The starting design is a nanobody that sits against the helices of a MalT-like TPR region domain-containing protein from Lentisphaerota, using all three CDR loops. Every structure here is predicted, and every change in binding is a model's estimate rather than a measurement.

Target: MNKAIAVSALGDSRGAVALYGKAIVIRERLVNIEGRSELAGKLAWVKAYRAIAMIQLGETEKGKREALNTISILRSEIKRTGRSDLTTVLKWLESQIDNKL

Starting nanobody: QVQLVESGGSLVQPGGSLRLSCAASGRTLSLFGVGWFRQAPGKEREFVAAIIWPEGSTNYADSAKGRFTLSRDNTKNTVYLQMNSLKPDDTAVYYCAATQLVVTLSRAENYDYWGQGTQVTVSS

A model of the two together, with the target as the first chain:
């Protein structure tokens, strides 16, 4: 149990969820609508960060669901593209889940 | 579970440069952030710079922007703080810190692992 998560740290995690949510909206538009596929790695990072921040806040089932969805997308994209930046996100996200769940 | 060892602190003249190192070991794969903080005598610990460990994005305090550069050597699990144009106000003990939490990296209370510190002295 991590006692270092004080009230101020929970507020920072909530702020992080909001910030990454805004970034996801922007980057999804750039990637999925405007075809900026080079940004897929940056999009994957913010989705992963947001999912983990949700778990940290106690939104465990929602955060787990978001993380597993992100993993599924990453595995498909890595198989299709071979992009190493996507592999890095996947390994980080899996390690975080192992530490938290 | 994560150990941090700083090095590179020294005595330098104003206008000089130093490179600080922070070597991380242990369970480093799950790290989210690594940051540098400093504390001058009689002052509170203050944020200098941080890097999102797996991605490499950096953020700097206003006092460090333009003078300090934070980077990571992926092969050595080490971050470097390159400090240029040093001023007497930069005199402090510099601490490396790390966290596995997805949190704001500019706040010292968000970090779980700390090094012992390295002294930087800029002579007046």
């Amino acid at each position: 149990m991590n006692k270092a998560i004080a009230v101020s740290a929970l507020g920072d995690s909530r702020g992080a969820v909001a910030l990454y949510g805004k970034a996801i909206v922007i980057r999804e538009r750039l990637v999925n609508i405007e075809g900026r596929s080079e940004l897929a790695g940056k999009l994957a990072w913010v989705k992963a960060y947001r999912a983990i921040a949700m778990i940290q806040l106690g939104e465990t089932e929602k955060g787990k669901r978001e993380a597993l969805n992100t993993i599924s997308i990453l595995r498909s994209e890595i198989k299709r593209t071979g992009r190493s930046d996507l592999t890095t996100v996947l390994k980080w996200l899996e390690s975080q889940i192992d530490n938290k769940l | 579970q994560v150990q941090l060892v700083e090095s590179g602190g020294s005595l330098v003249q104003p206008g000089g440069s130093l490179r600080l190192s922070c070597a991380a070991s242990g369970r480093t794969l799950s790290l989210f952030g690594v940051g540098w903080f400093r504390q001058a005598p009689g002052k509170e610990r203050e944020f200098v710079a941080a890097i999102i460990w797996p991605e490499g994005s950096t953020n700097y305090a206003d006092s460090a922007k333009g003078r300090f550069t934070l980077s990571r050597d992926n092969t050595k699990n080490t971050v470097y703080l390159q400090m240029n144009s040093l001023k007497p106000d930069d005199t402090a003990v510099y601490y490396c810190a790390a966290t596995q939490l997805v949190v704001t990296l500019s706040r010292a209370e968000n970090y779980d692992y700390w090094g012992q510190g390295t002294q930087v002295t800029v002579s007046s």

Numbering runs sequentially along each chain, following no antibody scheme. In the binder's CDR3, V102 nestles among target Y20, Y49, I52, A53 and W92, while R107 and N110 engage target D12. CDR2 covers target W45, Y49 and W92, and CDR1 lies mainly along target W92 to N99. Each variant makes substitutions in the best nanobody so far, called the reference.

Problem: What follows from E to H at position 109, where the glutamate grazes target S8?

Solution: The variant ranks about the same, so the reference stays. Histidine only brushes target S8 and D12, apparently too lightly to matter.

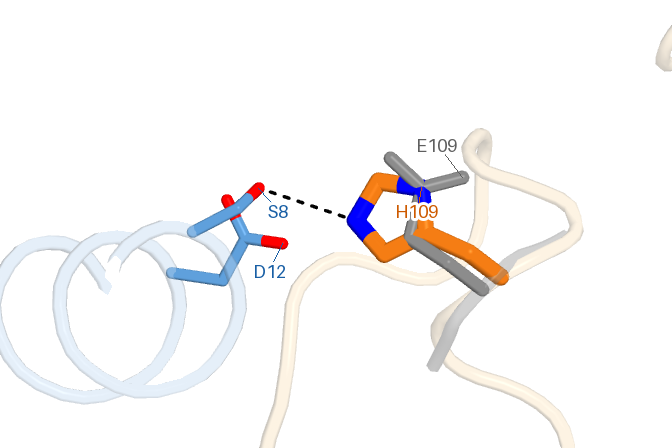
E to H at position 109, with the old side chain gray, the new one orange, and target S8 and D12 blue. Here and below, any dashes link polar atoms that lie close in one sampled model; the discussion ignores those that don't recur across predictions.

Problem: Binder L29 rests against target S95. What does L to S at position 29 do?

Solution: It underperforms in silico. Serine merely skims target W92 and S95, and binder S30, Q100 and V102 also lose contacts, suggesting that leucine helps seat this version of the nanobody.

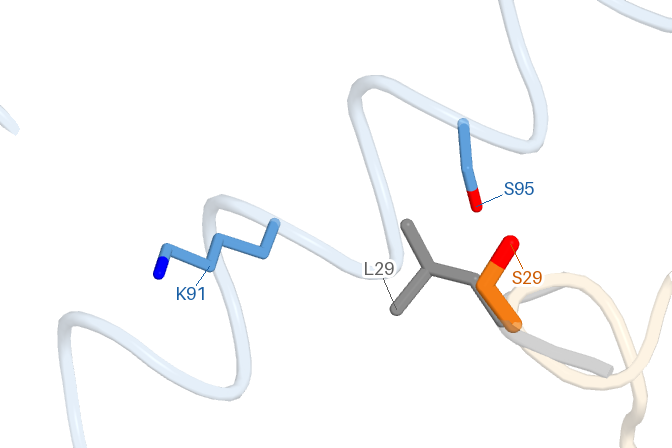
L to S at position 29, beside target K91 and S95.

Problem: Take P to T at position 54, L to K at position 101 and T to F at position 104. The proline lies against target W45 and W92, the leucine meets Q56, and the threonine grazes D12. What happens?

Solution: The variant ranks far worse, and the model cannot place it reliably. Disturbing proline's fit against the tryptophans may contribute, but no substitution is isolated.

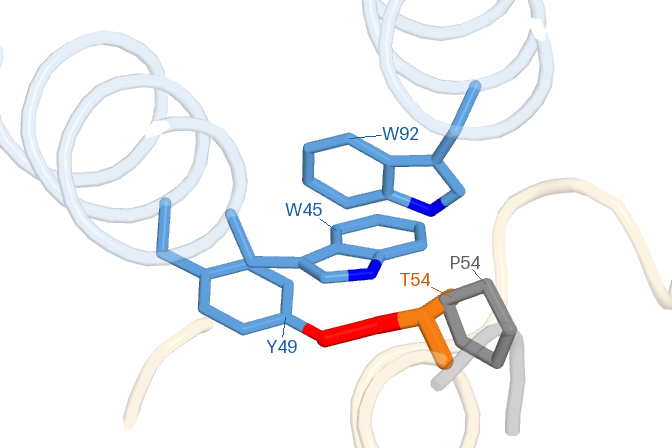
P to T at position 54, with target W45, Y49 and W92.

Problem: Binder F32 and I52 both lean on target Y49, and F32 also meets target W92. What about F to M at position 32 with I to S at position 52?

Solution: By the model, this variant is far less likely to bind. No dependable structure emerges; giving up a ring and a branched hydrophobe plausibly leaves the aromatic patch poorly covered.

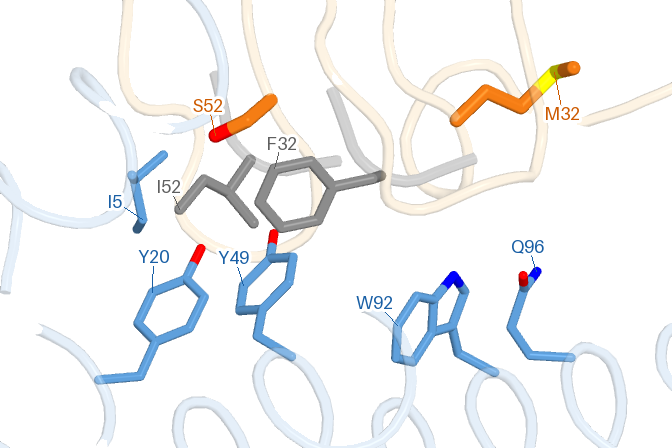
F to M at position 32 and I to S at position 52, near target Y49 and W92.

Problem: Binder V102 occupies the hydrophobic hollow around target Y49 and A53, while T104 brushes target D12. How do V to Y at position 102 and T to W at position 104 fare?

Solution: They underperform badly in silico, leaving the binding arrangement uncertain. Tyrosine may be too large for the hollow, though the tryptophan could also be responsible.

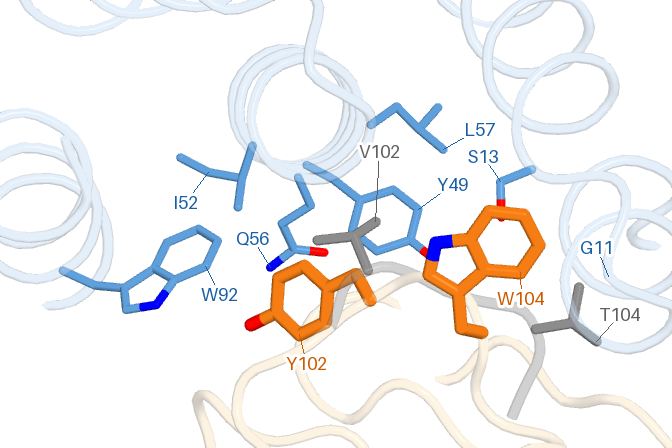
V to Y at position 102 and T to W at position 104, with target S13, Y49, I52 and Q56.

Problem: Consider L to V at position 101 and V to I at position 103. The leucine presses on target Q56, and the original valine skims target A9, S13 and Q56. Which way does the ranking go?

Solution: The variant ranks worse. Isoleucine settles against target A9 and D12, but V101 scarcely reaches target Q56, and binder Q100 loses its backbone hydrogen bond. The losses seem to outweigh the added packing.

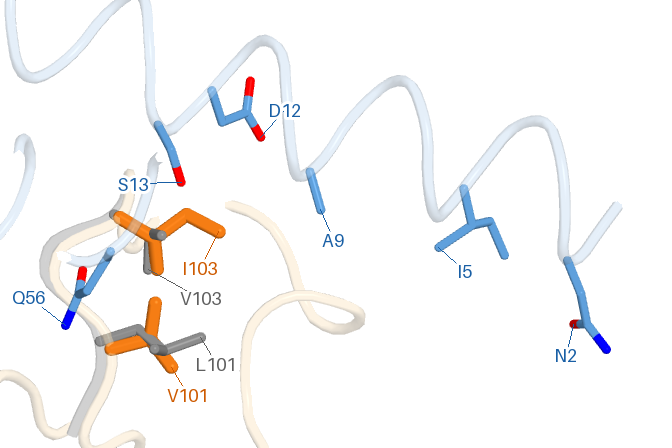
V to I at position 103 and L to V at position 101, with target A9, D12 and Q56.

Problem: Binder L29 rests on target S95, Q100 has a backbone hydrogen bond with target Q96, and V103 grazes target A9, S13 and Q56. What comes of L to S at position 29, Q to S at position 100 and V to T at position 103?

Solution: This variant outperforms in silico and becomes the reference. T103 hydrogen-bonds to target S13 and the backbone of A9 and S13. Backbone hydrogen bonds also join S29 to target Q96 and S100 to target Q56. Threonine adds a hydroxyl to valine's shape, which may suit this polar spot. Since S29 alone was unfavorable, the gain probably depends on its companions.

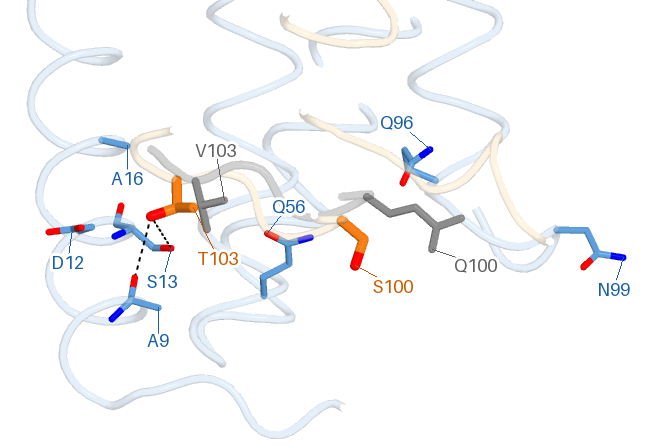
V to T at position 103 and Q to S at position 100, with target A9, S13, Q56 and Q96.

Problem: Now try S to D at position 29, L to V at position 31 and I to A at position 52. The serine has a backbone bond with target Q96, the leucine brushes W92, and the isoleucine leans on Y49. What results?

Solution: The model finds it less likely to bind. D29 keeps the bond, but V31 has no lasting contact and A52 hardly reaches target Y49. Thinner coverage of the aromatics is a plausible cause.

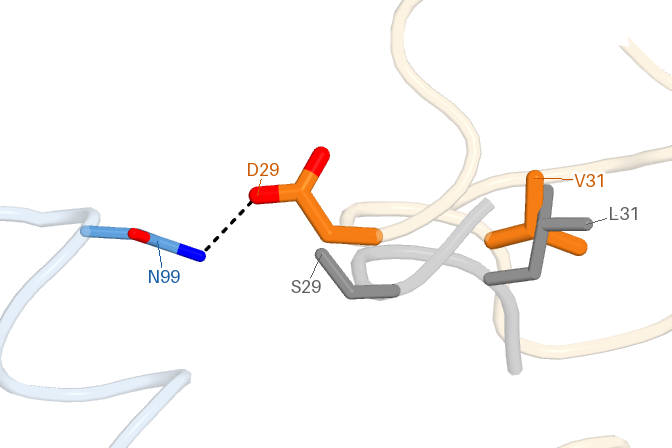
S to D at position 29 and L to V at position 31, near target N99.

Problem: Binder E109 has no stable partner in this reference. What does E to R at position 109 bring?

Solution: It ranks better and is carried forward. Arginine lies against target S8 and forms a salt bridge with D12. Actively engaging that acid likely explains the gain, since merely removing the binder's negative charge earlier changed little.

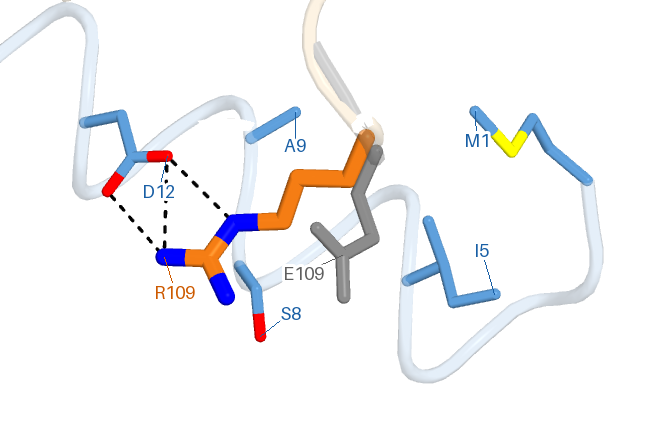
E to R at position 109, with target S8 and D12.

Problem: Binder S57 grazes target K42, S100 shares a backbone bond with target Q56, and Y111 has no persistent contact. What of S to Y at position 57, S to N at position 100 and Y to E at position 111?

Solution: In silico, the combination underperforms. N100 keeps the bond, Y57 skims target A6, and E111 stays unengaged. The nanobody shifts, however, and its L101, R109 and N110 lose contacts, which may account for the decline.

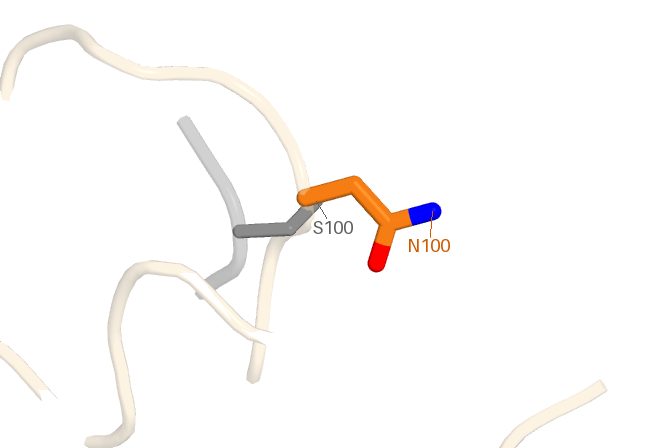
S to N at position 100 of the binder.

Problem: Binder S100, T103 and N110 hydrogen-bond with target Q56, S13 and D12, respectively. How do S to T at position 100, T to H at position 103 and N to H at position 110 compare?

Solution: Together they rank far worse. H110 still holds target D12, but T100 and H103 lack their predecessors' hydrogen bonds. This stretch of loop may have little room for larger side chains.

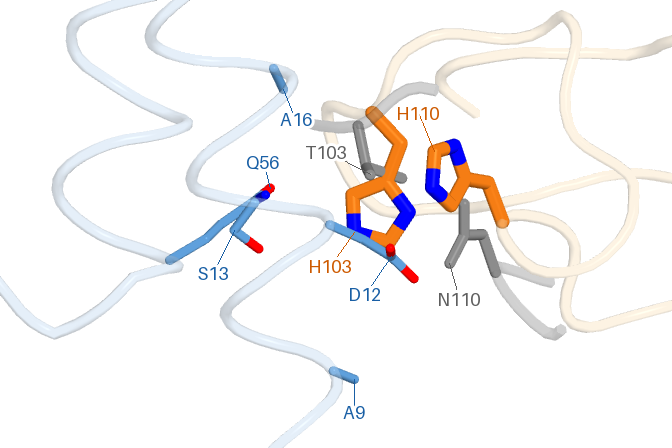
T to H at position 103 and N to H at position 110, with target D12, S13 and Q56.

Problem: Binder E55 lies across target W45 and Y49 and hydrogen-bonds to the latter, while Y111 makes no lasting contact. What follows E to G at position 55 with Y to L at position 111?

Solution: Binding becomes far less likely, by the model. Glycine offers only a backbone bond to target Y49, L111 finds no partner, and binder R109 loses its salt bridge. Uncovering the aromatic rings is probably part of the cost.

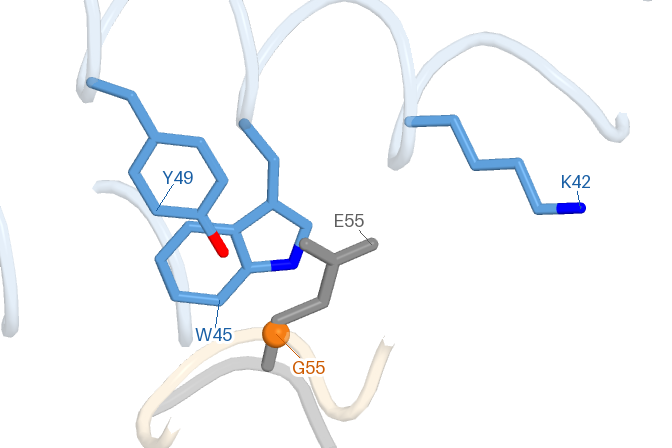
E to G at position 55, with target K42, W45 and Y49.

Problem: Take S to R at position 57 and R to H at position 109. The serine brushes target K42, and the outgoing arginine rests on target S8 and pairs with D12. What happens?

Solution: The variant ranks better, and both substitutions join the reference. H109 fits against target I5 and A9 and hydrogen-bonds to S8 and D12, while R57 has no stable contact. That points to histidine without isolating it. Its earlier neutral showing suggests that it depends on the surrounding substitutions.

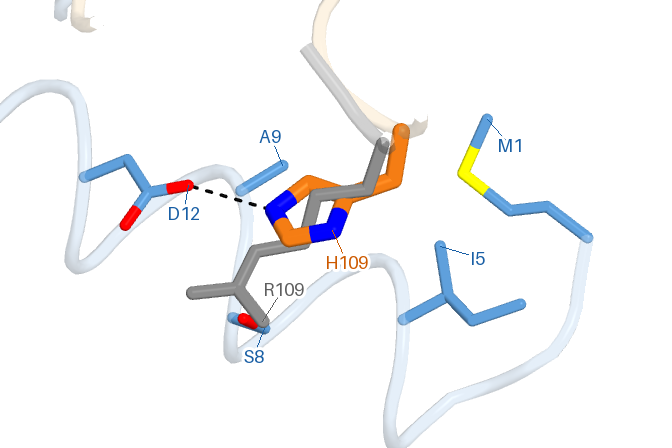
R to H at position 109, with target I5, S8, A9 and D12.

Problem: Binder L101 now just skims target Q56, V102 fills the hollow, and N110 bonds to target D12. What about L to V at position 101, V to A at position 102 and N to R at position 110?

Solution: This variant underperforms heavily in silico and has no trustworthy placement. Alanine may underfill the hollow, although the other substitutions could share the blame.

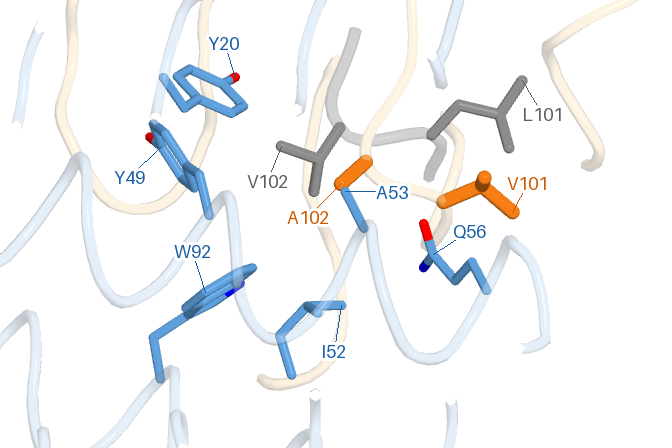
V to A at position 102 and L to V at position 101, with target Y20, Y49, A53 and Q56.

Problem: Binder N110 both rests against target D12 and hydrogen-bonds to it. What does N to A at position 110 do alone?

Solution: It ranks worse. Alanine only grazes target A9, and hydrogen bonds vanish between T103 and target S13 and between H109 and target S8. Asparagine seems to steady its neighbors as well as hold the acid.

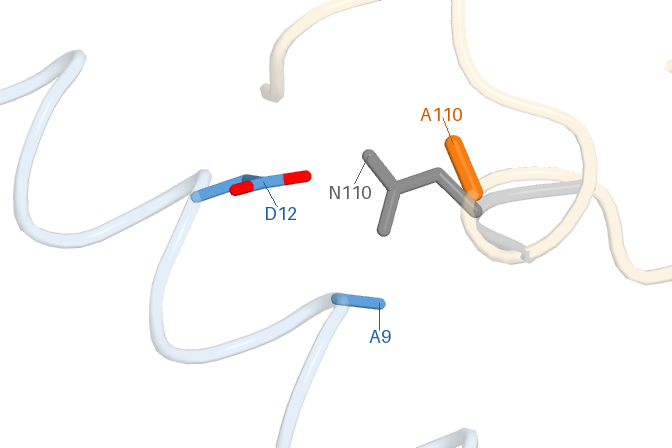
N to A at position 110, with target A9 and D12.

Problem: Binder P54 meets target W45 and W92, V102 sits in the hollow, and T103 bonds to target S13. How do P to W at position 54, V to Q at position 102 and T to S at position 103 fare?

Solution: The model rates the variant far less likely to bind and settles on no clear arrangement. Polar glutamine in a hydrophobic site and bulky tryptophan replacing proline are both suspects.

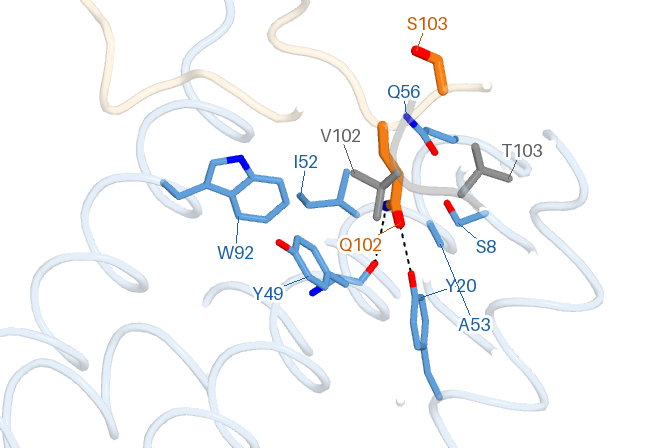
V to Q at position 102 and T to S at position 103, with target Y20, Y49, I52 and Q56.

Problem: Consider I to L at position 52, P to V at position 54 and T to V at position 103. The isoleucine now only brushes target Y49, the proline meets W45 and W92, and the threonine bonds to S13. What results?

Solution: The variant ranks far worse. L52 and V54 both sit against the target's aromatics, but V103 lacks the hydroxyl for target S13, S100 loses its backbone bond, and H109 loses its packing. A loosened CDR3 is the likely explanation.

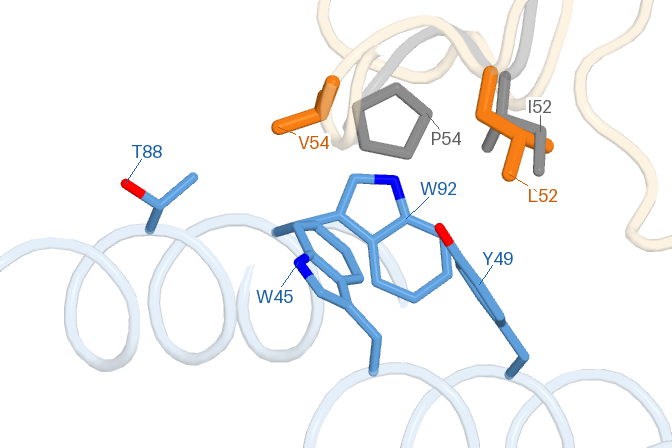
P to V at position 54 and I to L at position 52, with target W45, Y49 and W92.

The best design carries S29, R57, S100, T103 and H109. It ranks far better than the start, and its interface is confidently predicted.

Final nanobody: QVQLVESGGSLVQPGGSLRLSCAASGRTSSLFGVGWFRQAPGKEREFVAAIIWPEGRTNYADSAKGRFTLSRDNTKNTVYLQMNSLKPDDTAVYYCAATSLVTTLSRAHNYDYWGQGTQVTVSS

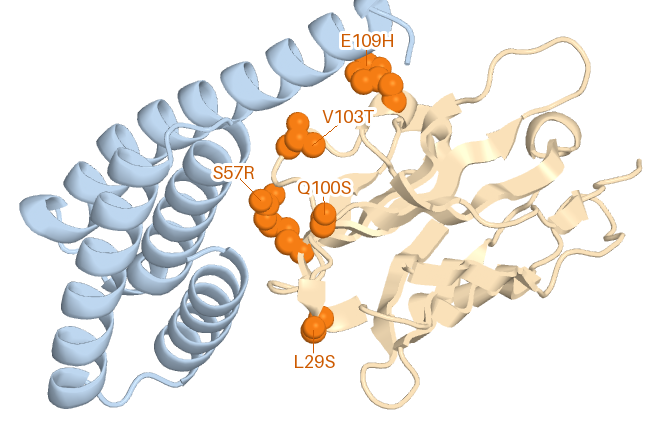
The final complex, with the target pale blue, the binder pale orange, and side chains that differ from the start as orange spheres.

The predictions favor a compact hydrophobic anchor, binder V102, among target Y20, Y49, I52 and A53, with binder F32, P54 and E55 covering the target's aromatic patch of W45, Y49 and W92. They favor small polar residues beside that anchor: S100 for a backbone bond with target Q56, and T103 for a hydroxyl toward target S13. Around target D12, they prefer positive charge and hydrogen-bond donors, supplied by R107, H109 and N110. They disfavor stripping the polar side chain from position 110 and, on the evidence of combined substitutions, resizing the anchor, replacing P54, thinning the cover over the aromatics, or losing the hydroxyl at position 103.